User: The target is a ribbon-helix-helix domain-containing protein from Bacillota: MNEEKKEWSVKISLFYREYQELKDIAYELDISVKKLVNKSIKYALKDYKENKSIKRSDKILFLEDDKLKVYSFKIKEKHYEKLKKISDKVDMNVKELVRCILSQYPSFVQQSEERLLEDIWRI

The starting nanobody, numbered sequentially along its chain, is: QVQLQESGGGLVQAGGSLRLSCAASGTTLRINATGWYRQAPGKERELVASILPGDITGYADSVKGRFTISRDNAKNTVYLQMNSLKPEDTAVYYCAVIVVDEDDPGSSETYWGQGTQVTVSS

Predicted structure:
Amino acid sequence: MNEEKKEWSVKISLFYREYQELKDIAYELDISVKKLVNKSIKYALKDYKENKSIKRSDKILFLEDDKLKVYSFKIKEKHYEKLKKISDKVDMNVKELVRCILSQYPSFVQQSEERLLEDIWRI
Amino acid sequence: QVQLQESGGGLVQAGGSLRLSCAASGTTLRINATGWYRQAPGKERELVASILPGDITGYADSVKGRFTISRDNAKNTVYLQMNSLKPEDTAVYYCAVIVVDEDDPGSSETYWGQGTQVTVSS
Repeated sequence: MNEEKKEWSVKISLFYREYQELKDIAYELDISVKKLVNKSIKYALKDYKENKSIKRSDKILFLEDDKLKVYSFKIKEKHYEKLKKISDKVDMNVKELVRCILSQYPSFVQQSEERLLEDIWRI
Repeated sequence: QVQLQESGGGLVQAGGSLRLSCAASGTTLRINATGWYRQAPGKERELVASILPGDITGYADSVKGRFTISRDNAKNTVYLQMNSLKPEDTAVYYCAVIVVDEDDPGSSETYWGQGTQVTVSS
């Protein structure tokens, strides 16, 4: 019980628009940003297990006037341990892996959760 | 101090290729955001490509499929490979790096290179 509640704090640099998108998705799903981040990692870890790859956006473009800031996210220990094992095999540390995950997987969580809600309403 | 040195510009015929380089000292590009900007005569400066930690890349619509941004962490250098060049790509190209201090929340600064001229003749 307590081991599953232990968390790691990870500092990630994000542009304002990236952080606002996290907040907007979390708001639309009625969950915390923390929960969205941990769900995003869960989905990415599933992709890695199945496909040996983690998706990243190739469409992010940022203007000079967007602010780049450091944000801290709390990550469940189970997720952190799995990310650490992946980081030992690739040329990315855990922070870079989380940064990569946050570029794509919050949108995937949103799409998956919205589809589930639509299926419920159609009953 | 942070210094950026661009190279690789020049004159090329339409359909040709050039590779721009941005070598950095005083900061580590692996942990920062790097962008290539361009400014043509009489136009506003525009961001054409960016690369973030985790190798997250982005492109302006006008260059998608023709330009590729990449980073060599061992050389602390960011590249812009420009293929299928058009006269419209003629501009001064600037490298810019947004540097974040993880120990000073909310702090970031942007550093610019001096620019390199790219001229595409028809």

Reply: All structures and binding outcomes here are model predictions, not laboratory measurements.

User: What happens on changing the nanobody's isoleucine 31 to aspartate and tyrosine 59 to valine?

Reply: The pair is predicted to stabilize the complex and is kept. In CDR1, position 31 goes from grazing target Ser13 to sitting near the like-charged Glu96. In CDR2, position 59 still only brushes target Asp58 and Ile60. Neither explains the gain, though framework Tyr37 picks up a hydrogen bond to target Glu64.

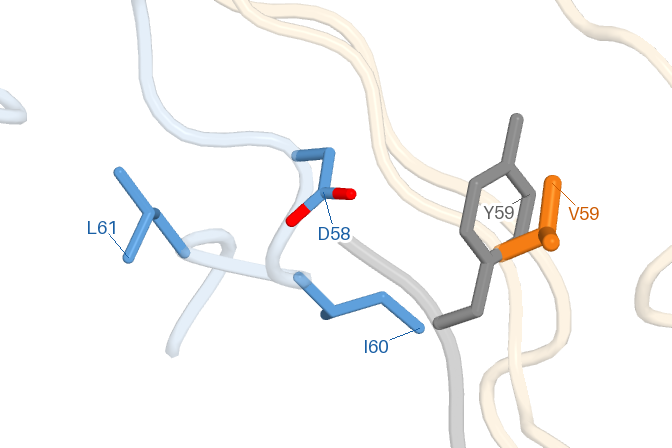
Tyrosine 59 to valine, with the old side chain gray, the new one orange, and target Asp58, Ile60 and Leu61 blue. In every panel, a dashed line is a polar contact in that particular model; some don't hold up in repeat predictions, and the text doesn't count them.

User: And aspartate 55 to glycine, with valine 59 to tyrosine?

Reply: These are predicted to destabilize the complex greatly, leaving no reliable pose. The binder's Asp55 makes a backbone hydrogen bond to target Arg56 and rests against Met92. Since the starting design accommodates Tyr59, a loop loosened by glycine is the likelier cause.

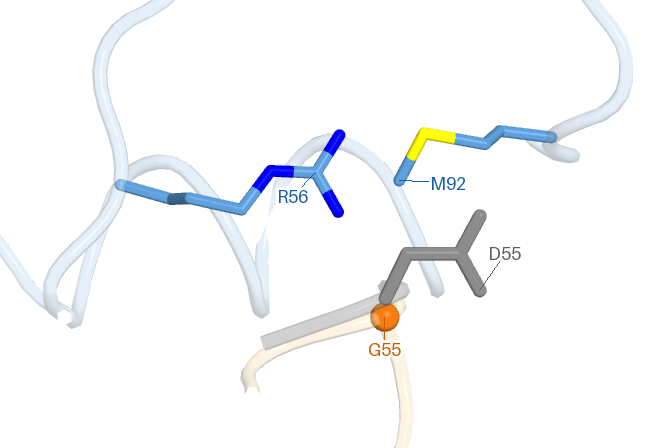
Aspartate 55 to glycine, beside target Arg56 and Met92.

User: What about glycine 35 to valine and glycine 54 to histidine?

Reply: Severe destabilization is predicted, with no dependable pose. The binder's Gly35 skims target Phe62, and Gly54 hydrogen-bonds through its backbone to target Arg56. Either site may lack room for a side chain.

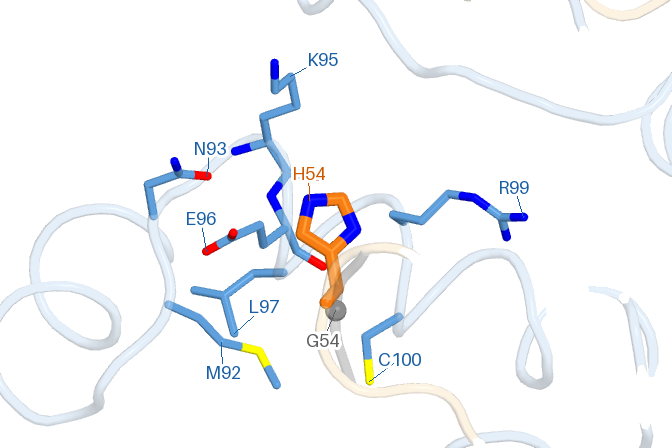
Glycine 54 to histidine, overlaid on the earlier pose near target Met92, Glu96 and Cys100.

User: In CDR3, how do glutamate 109 to lysine and threonine 110 to proline fare?

Reply: They are predicted to stabilize the complex, giving a new best design so far. Position 109 has no lasting target contact either way. Pro110 packs against target Glu64, which threonine only grazed, and binder Ser50 now meets target Leu61. Proline's ring may stiffen the loop, though its effect is not isolated.

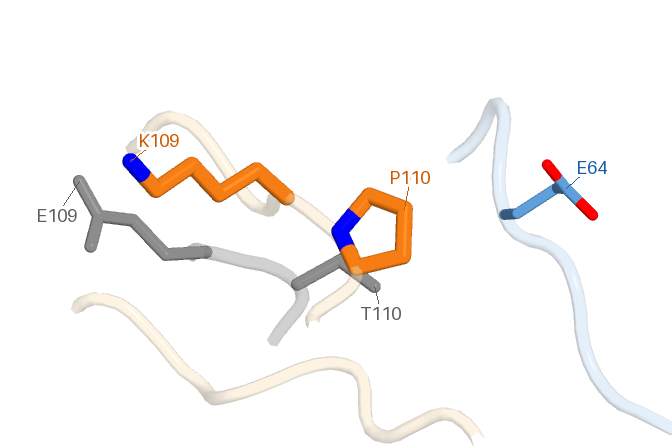
Threonine 110 to proline and glutamate 109 to lysine, with target Glu64.

User: Suppose we change glycine 58 to arginine and valine 59 to arginine?

Reply: That is predicted to destabilize the complex badly, and the pose becomes uncertain. The original residues lightly touch the target's Asp58 to Ile60 loop. Two long, positive side chains may crowd it or repel its Lys59.

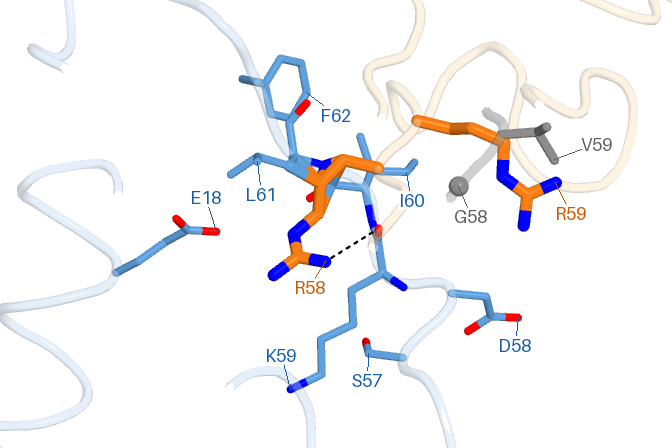
Glycine 58 to arginine and valine 59 to arginine, near target Asp58, Lys59 and Ile60.

User: What of proline 105 to serine and glycine 106 to alanine?

Reply: This round is predicted to stabilize the complex, and both substitutions carry forward. Both CDR3 positions previously grazed target Lys67. Ala106 still does, but Ser105 forms a backbone hydrogen bond with it, and binder Asp101 pairs backbones with target Leu68. Unlike proline, serine has a backbone NH to donate, which may help the loop settle.

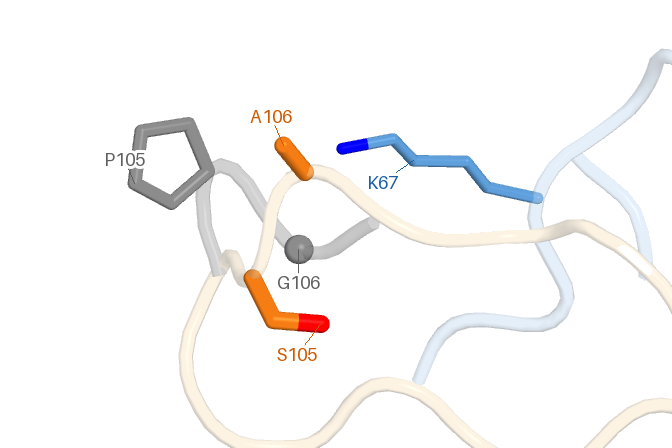
Proline 105 to serine and glycine 106 to alanine, by target Lys67, with the old binder overlaid on the new pose.

User: How about glycine 58 to tryptophan and aspartate 101 to tryptophan?

Reply: The pair is predicted to destabilize the complex relative to the best design so far. Trp58 adds packing against target Lys59 and Ile60. Trp101 lies against target Lys67 and Lys69 and keeps the backbone bond to Leu68, but forfeits aspartate's salt bridge to Lys67. Binder Ser50 also loses a hydrogen bond to target Leu61's backbone. The extra packing apparently cannot repay these polar losses.

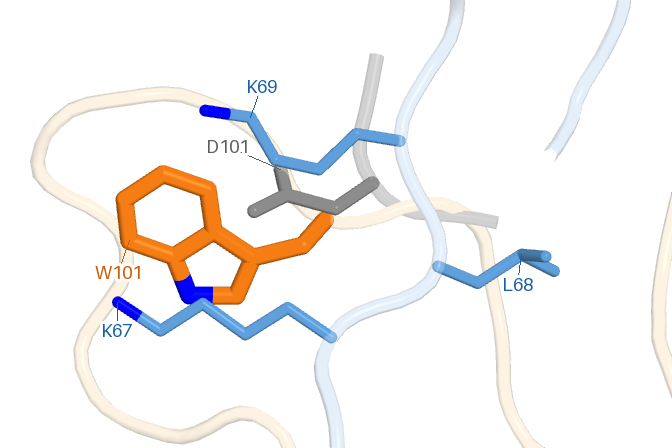
Aspartate 101 to tryptophan, beside target Lys67, Leu68 and Lys69.

User: And glycine 54 to valine, with proline 110 to asparagine?

Reply: The model predicts strong destabilization and finds no convincing pose. Valine may not fit where the binder's Gly54 skirts target Met92, Glu96 and Cys100. Asparagine also removes the ring that packs against target Phe62 and Glu64.

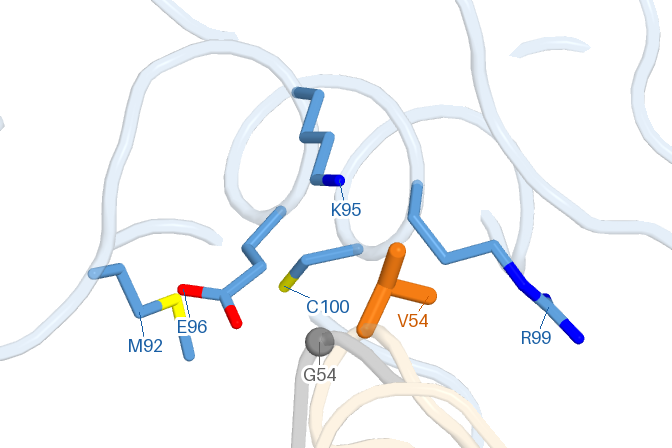
Glycine 54 to valine, overlaid on the earlier pose near target Met92, Glu96 and Cys100.

User: What do asparagine 32 to tyrosine and proline 53 to glutamine do?

Reply: They are predicted to destabilize the complex sharply. Tyr32 reaches target Val70, where asparagine brushed Leu68. Gln53 hydrogen-bonds to target Lys11 and Ser13, going well beyond proline's light touch. But the pose shifts, and binder Ala33 and Tyr37 lose their packing on target Phe15 and hydrogen bond to Glu64, respectively. The new contacts seem to cost more useful ones.

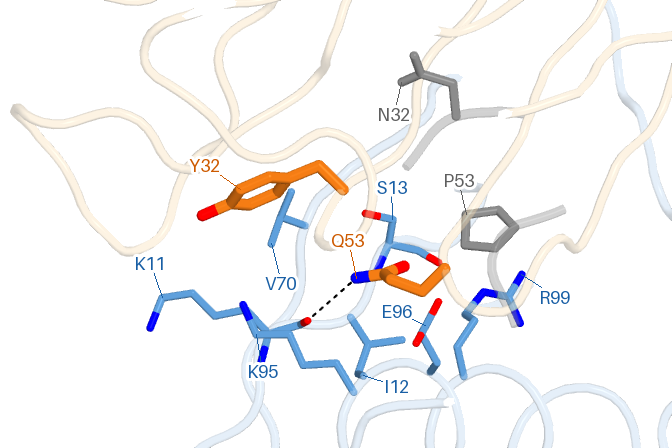
Proline 53 to glutamine and asparagine 32 to tyrosine, near target Lys11, Ser13 and Val70.

User: What about glycine 54 to tyrosine and isoleucine 56 to histidine?

Reply: A large loss of complex stability is predicted. Tyr54 presses against target Lys95 and Glu96, and binder Arg30 loses its salt bridge to Glu96. His56 trades isoleucine's packing along the target helix at Arg99, Cys100 and Ser103 for a hydrogen bond to Arg99, probably a poor exchange.

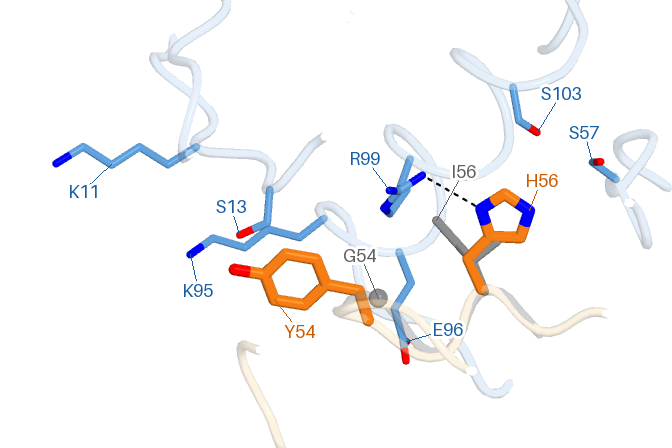
Glycine 54 to tyrosine and isoleucine 56 to histidine, near target Lys95, Glu96 and Arg99, with the old binder overlaid on the new pose.

User: And threonine 34 to proline, plus leucine 52 to tyrosine?

Reply: These are predicted to destabilize the complex heavily, with no trustworthy pose. The binder's Thr34 just reaches target Phe62, while Leu52 fits against target Leu61 and Arg99. Proline could distort the binder's strand, and tyrosine could overfill leucine's space.

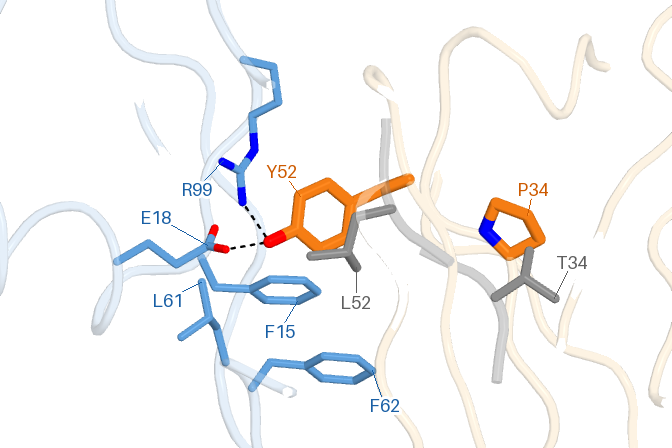
Leucine 52 to tyrosine and threonine 34 to proline, near target Leu61, Phe62 and Arg99.

User: How do glycine 35 to lysine and proline 53 to tryptophan compare?

Reply: Predicted stability drops steeply, and no clear pose emerges. Gly35 only grazes target Phe62, as Pro53 does target Ser13 and Arg99. Light contact need not mean spare room for large replacements.

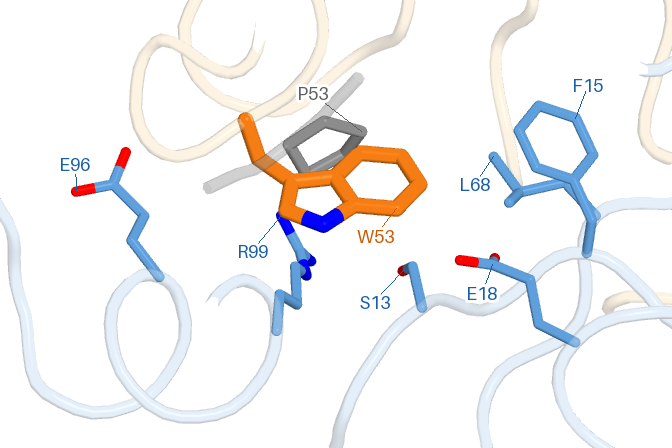
Proline 53 to tryptophan, near target Ser13, Phe15 and Arg99.

User: What follows from valine 59 to phenylalanine and isoleucine 98 to lysine?

Reply: Predicted stability is about unchanged, so neither is kept. Phe59 stays peripheral, like valine. Lys98 retains isoleucine's packing against target Phe15 and Phe62, plausibly through its hydrocarbon stem, and adds hydrogen bonds to the backbone of Glu64 and Asp66. Binder Ser50's loss of target Leu61 may offset that.

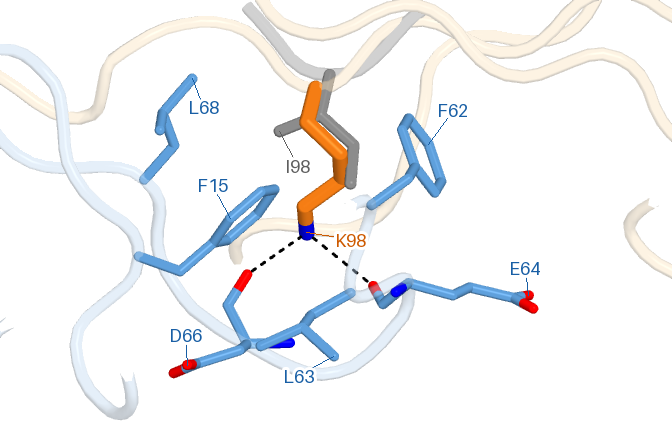
Isoleucine 98 to lysine, among target Phe15, Phe62, Glu64 and Asp66.

User: And asparagine 32 to serine, with aspartate 55 to leucine?

Reply: This round is predicted to destabilize the complex. Ser32 still brushes target Leu68, and Leu55 preserves both the backbone bond to target Arg56 and the packing against Met92. Binder Ser50 loses packing against target Leu61, but other contacts form, so the cause is unclear.

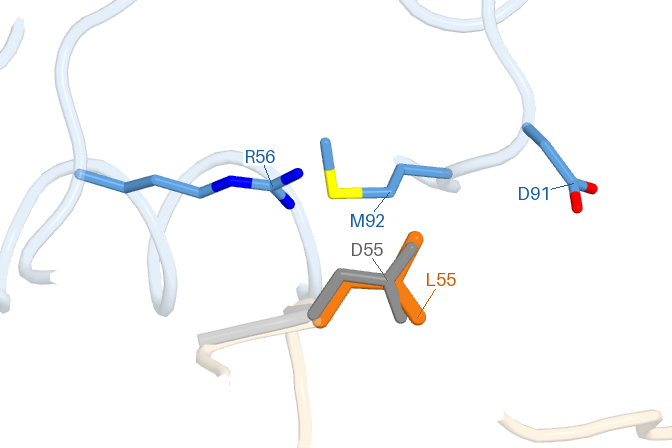
Aspartate 55 to leucine, beside target Arg56 and Met92.

User: What about leucine 52 to methionine and isoleucine 98 to threonine?

Reply: They are predicted to leave stability much the same, and the best design so far stands. Flexible Met52 keeps leucine's contacts with target Leu61 and Arg99 and adds Phe15. Thr98, branched like isoleucine, still meets target Phe15 and Phe62.

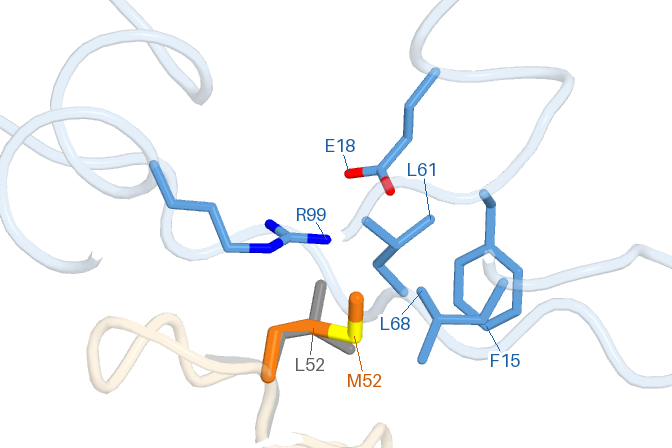
Leucine 52 to methionine, near target Phe15, Leu61 and Arg99.

User: How about proline 53 to serine and serine 108 to aspartate?

Reply: The prediction is a greatly destabilized complex. Ser53 sits closer to target Arg99, but position 108 leaves target Lys67 and merely grazes Val70. Framework Tyr37, Arg45 and Leu47 lose contacts with target Glu64 or Ile60, suggesting that altered loops unseat the nanobody's body.

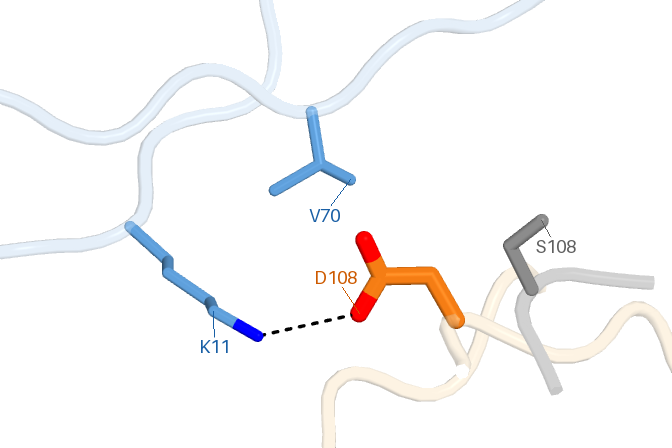
Serine 108 to aspartate, with target Lys11 and Val70, and the old binder overlaid on the new pose.

User: And glycine 54 to serine, with valine 59 to asparagine?

Reply: These are predicted to destabilize the complex severely, leaving the pose unresolved. Position 59 only skims the target and has accepted several residues, so suspicion falls on 54. Even serine may be too large beside the target helix, or the turn may need glycine's backbone freedom.

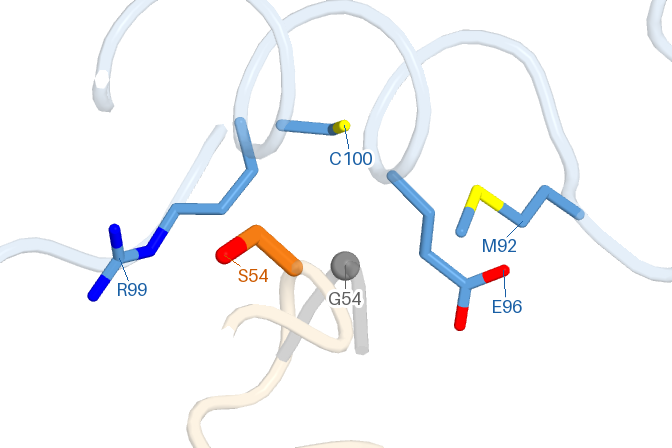
Glycine 54 to serine, overlaid on the earlier pose near target Met92, Glu96 and Cys100.

User: What about threonine 34 to arginine and serine 50 to tryptophan?

Reply: Major destabilization is predicted, without a credible pose. The binder's Ser50 nestles against target Leu61 and hydrogen-bonds to its backbone, a fit tryptophan probably cannot copy. Arginine may also crowd Thr34's site near target Phe62.

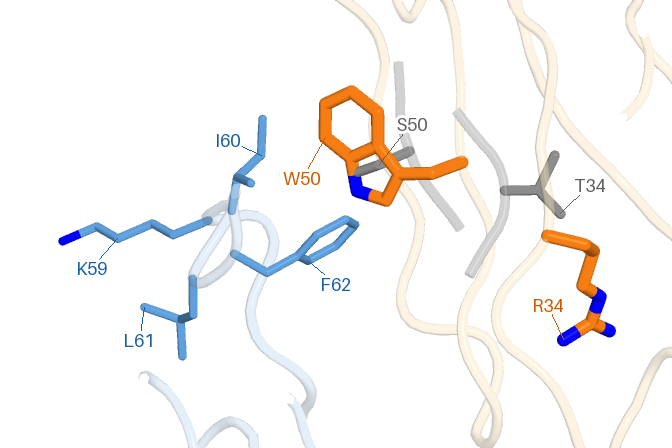
Serine 50 to tryptophan and threonine 34 to arginine, near target Ile60, Leu61 and Phe62.

User: Which design is best overall, and what does this target want?

Reply: The design from round six is predicted to form a far more stable complex than the start, with a confidently modelled interface. It carries Asp31, Val59, Ser105, Ala106, Lys109 and Pro110: QVQLQESGGGLVQAGGSLRLSCAASGTTLRDNATGWYRQAPGKERELVASILPGDITGVADSVKGRFTISRDNAKNTVYLQMNSLKPEDTAVYYCAVIVVDEDDSASSKPYWGQGTQVTVSS

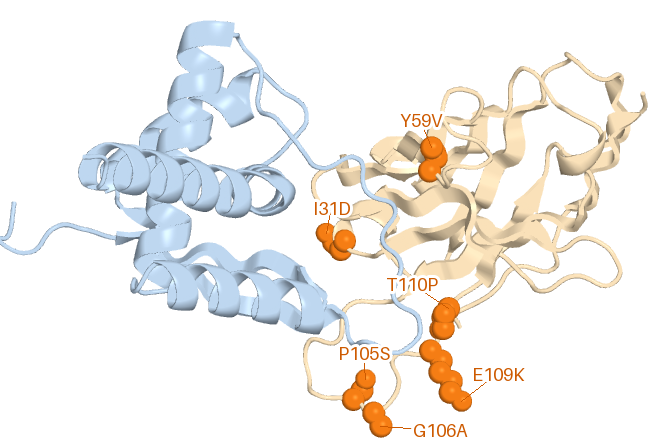
The final complex, with the target pale blue, the binder pale orange and the changed side chains as orange spheres.

The predictions favor compact, mostly nonpolar packing against target Phe15 and the Ile60 to Phe62 loop, from binder Ala33, Leu47, Leu52, Ile98 and Pro110. Binder Ile56 covers the helix at target Arg99, and Val100 meets target Leu68. Positions 52 and 98 allow some variation if their packing survives.

Around this, they favor matched polar partners: binder Arg30 for target Glu96, Tyr37 and Arg45 for target Glu64, and Asp101 and Asp104 for target Lys67 and Lys69. Binder Ser50, Asp55, Asp101 and Ser105 add hydrogen bonds involving the backbone.

Since all substitutions come in pairs, blame at any single position is inferred. Still, the predictions favor keeping the binder's Pro53 and Gly54, avoiding bulk at 34, 35, 50 and 58, and not sacrificing established polar contacts for extra packing.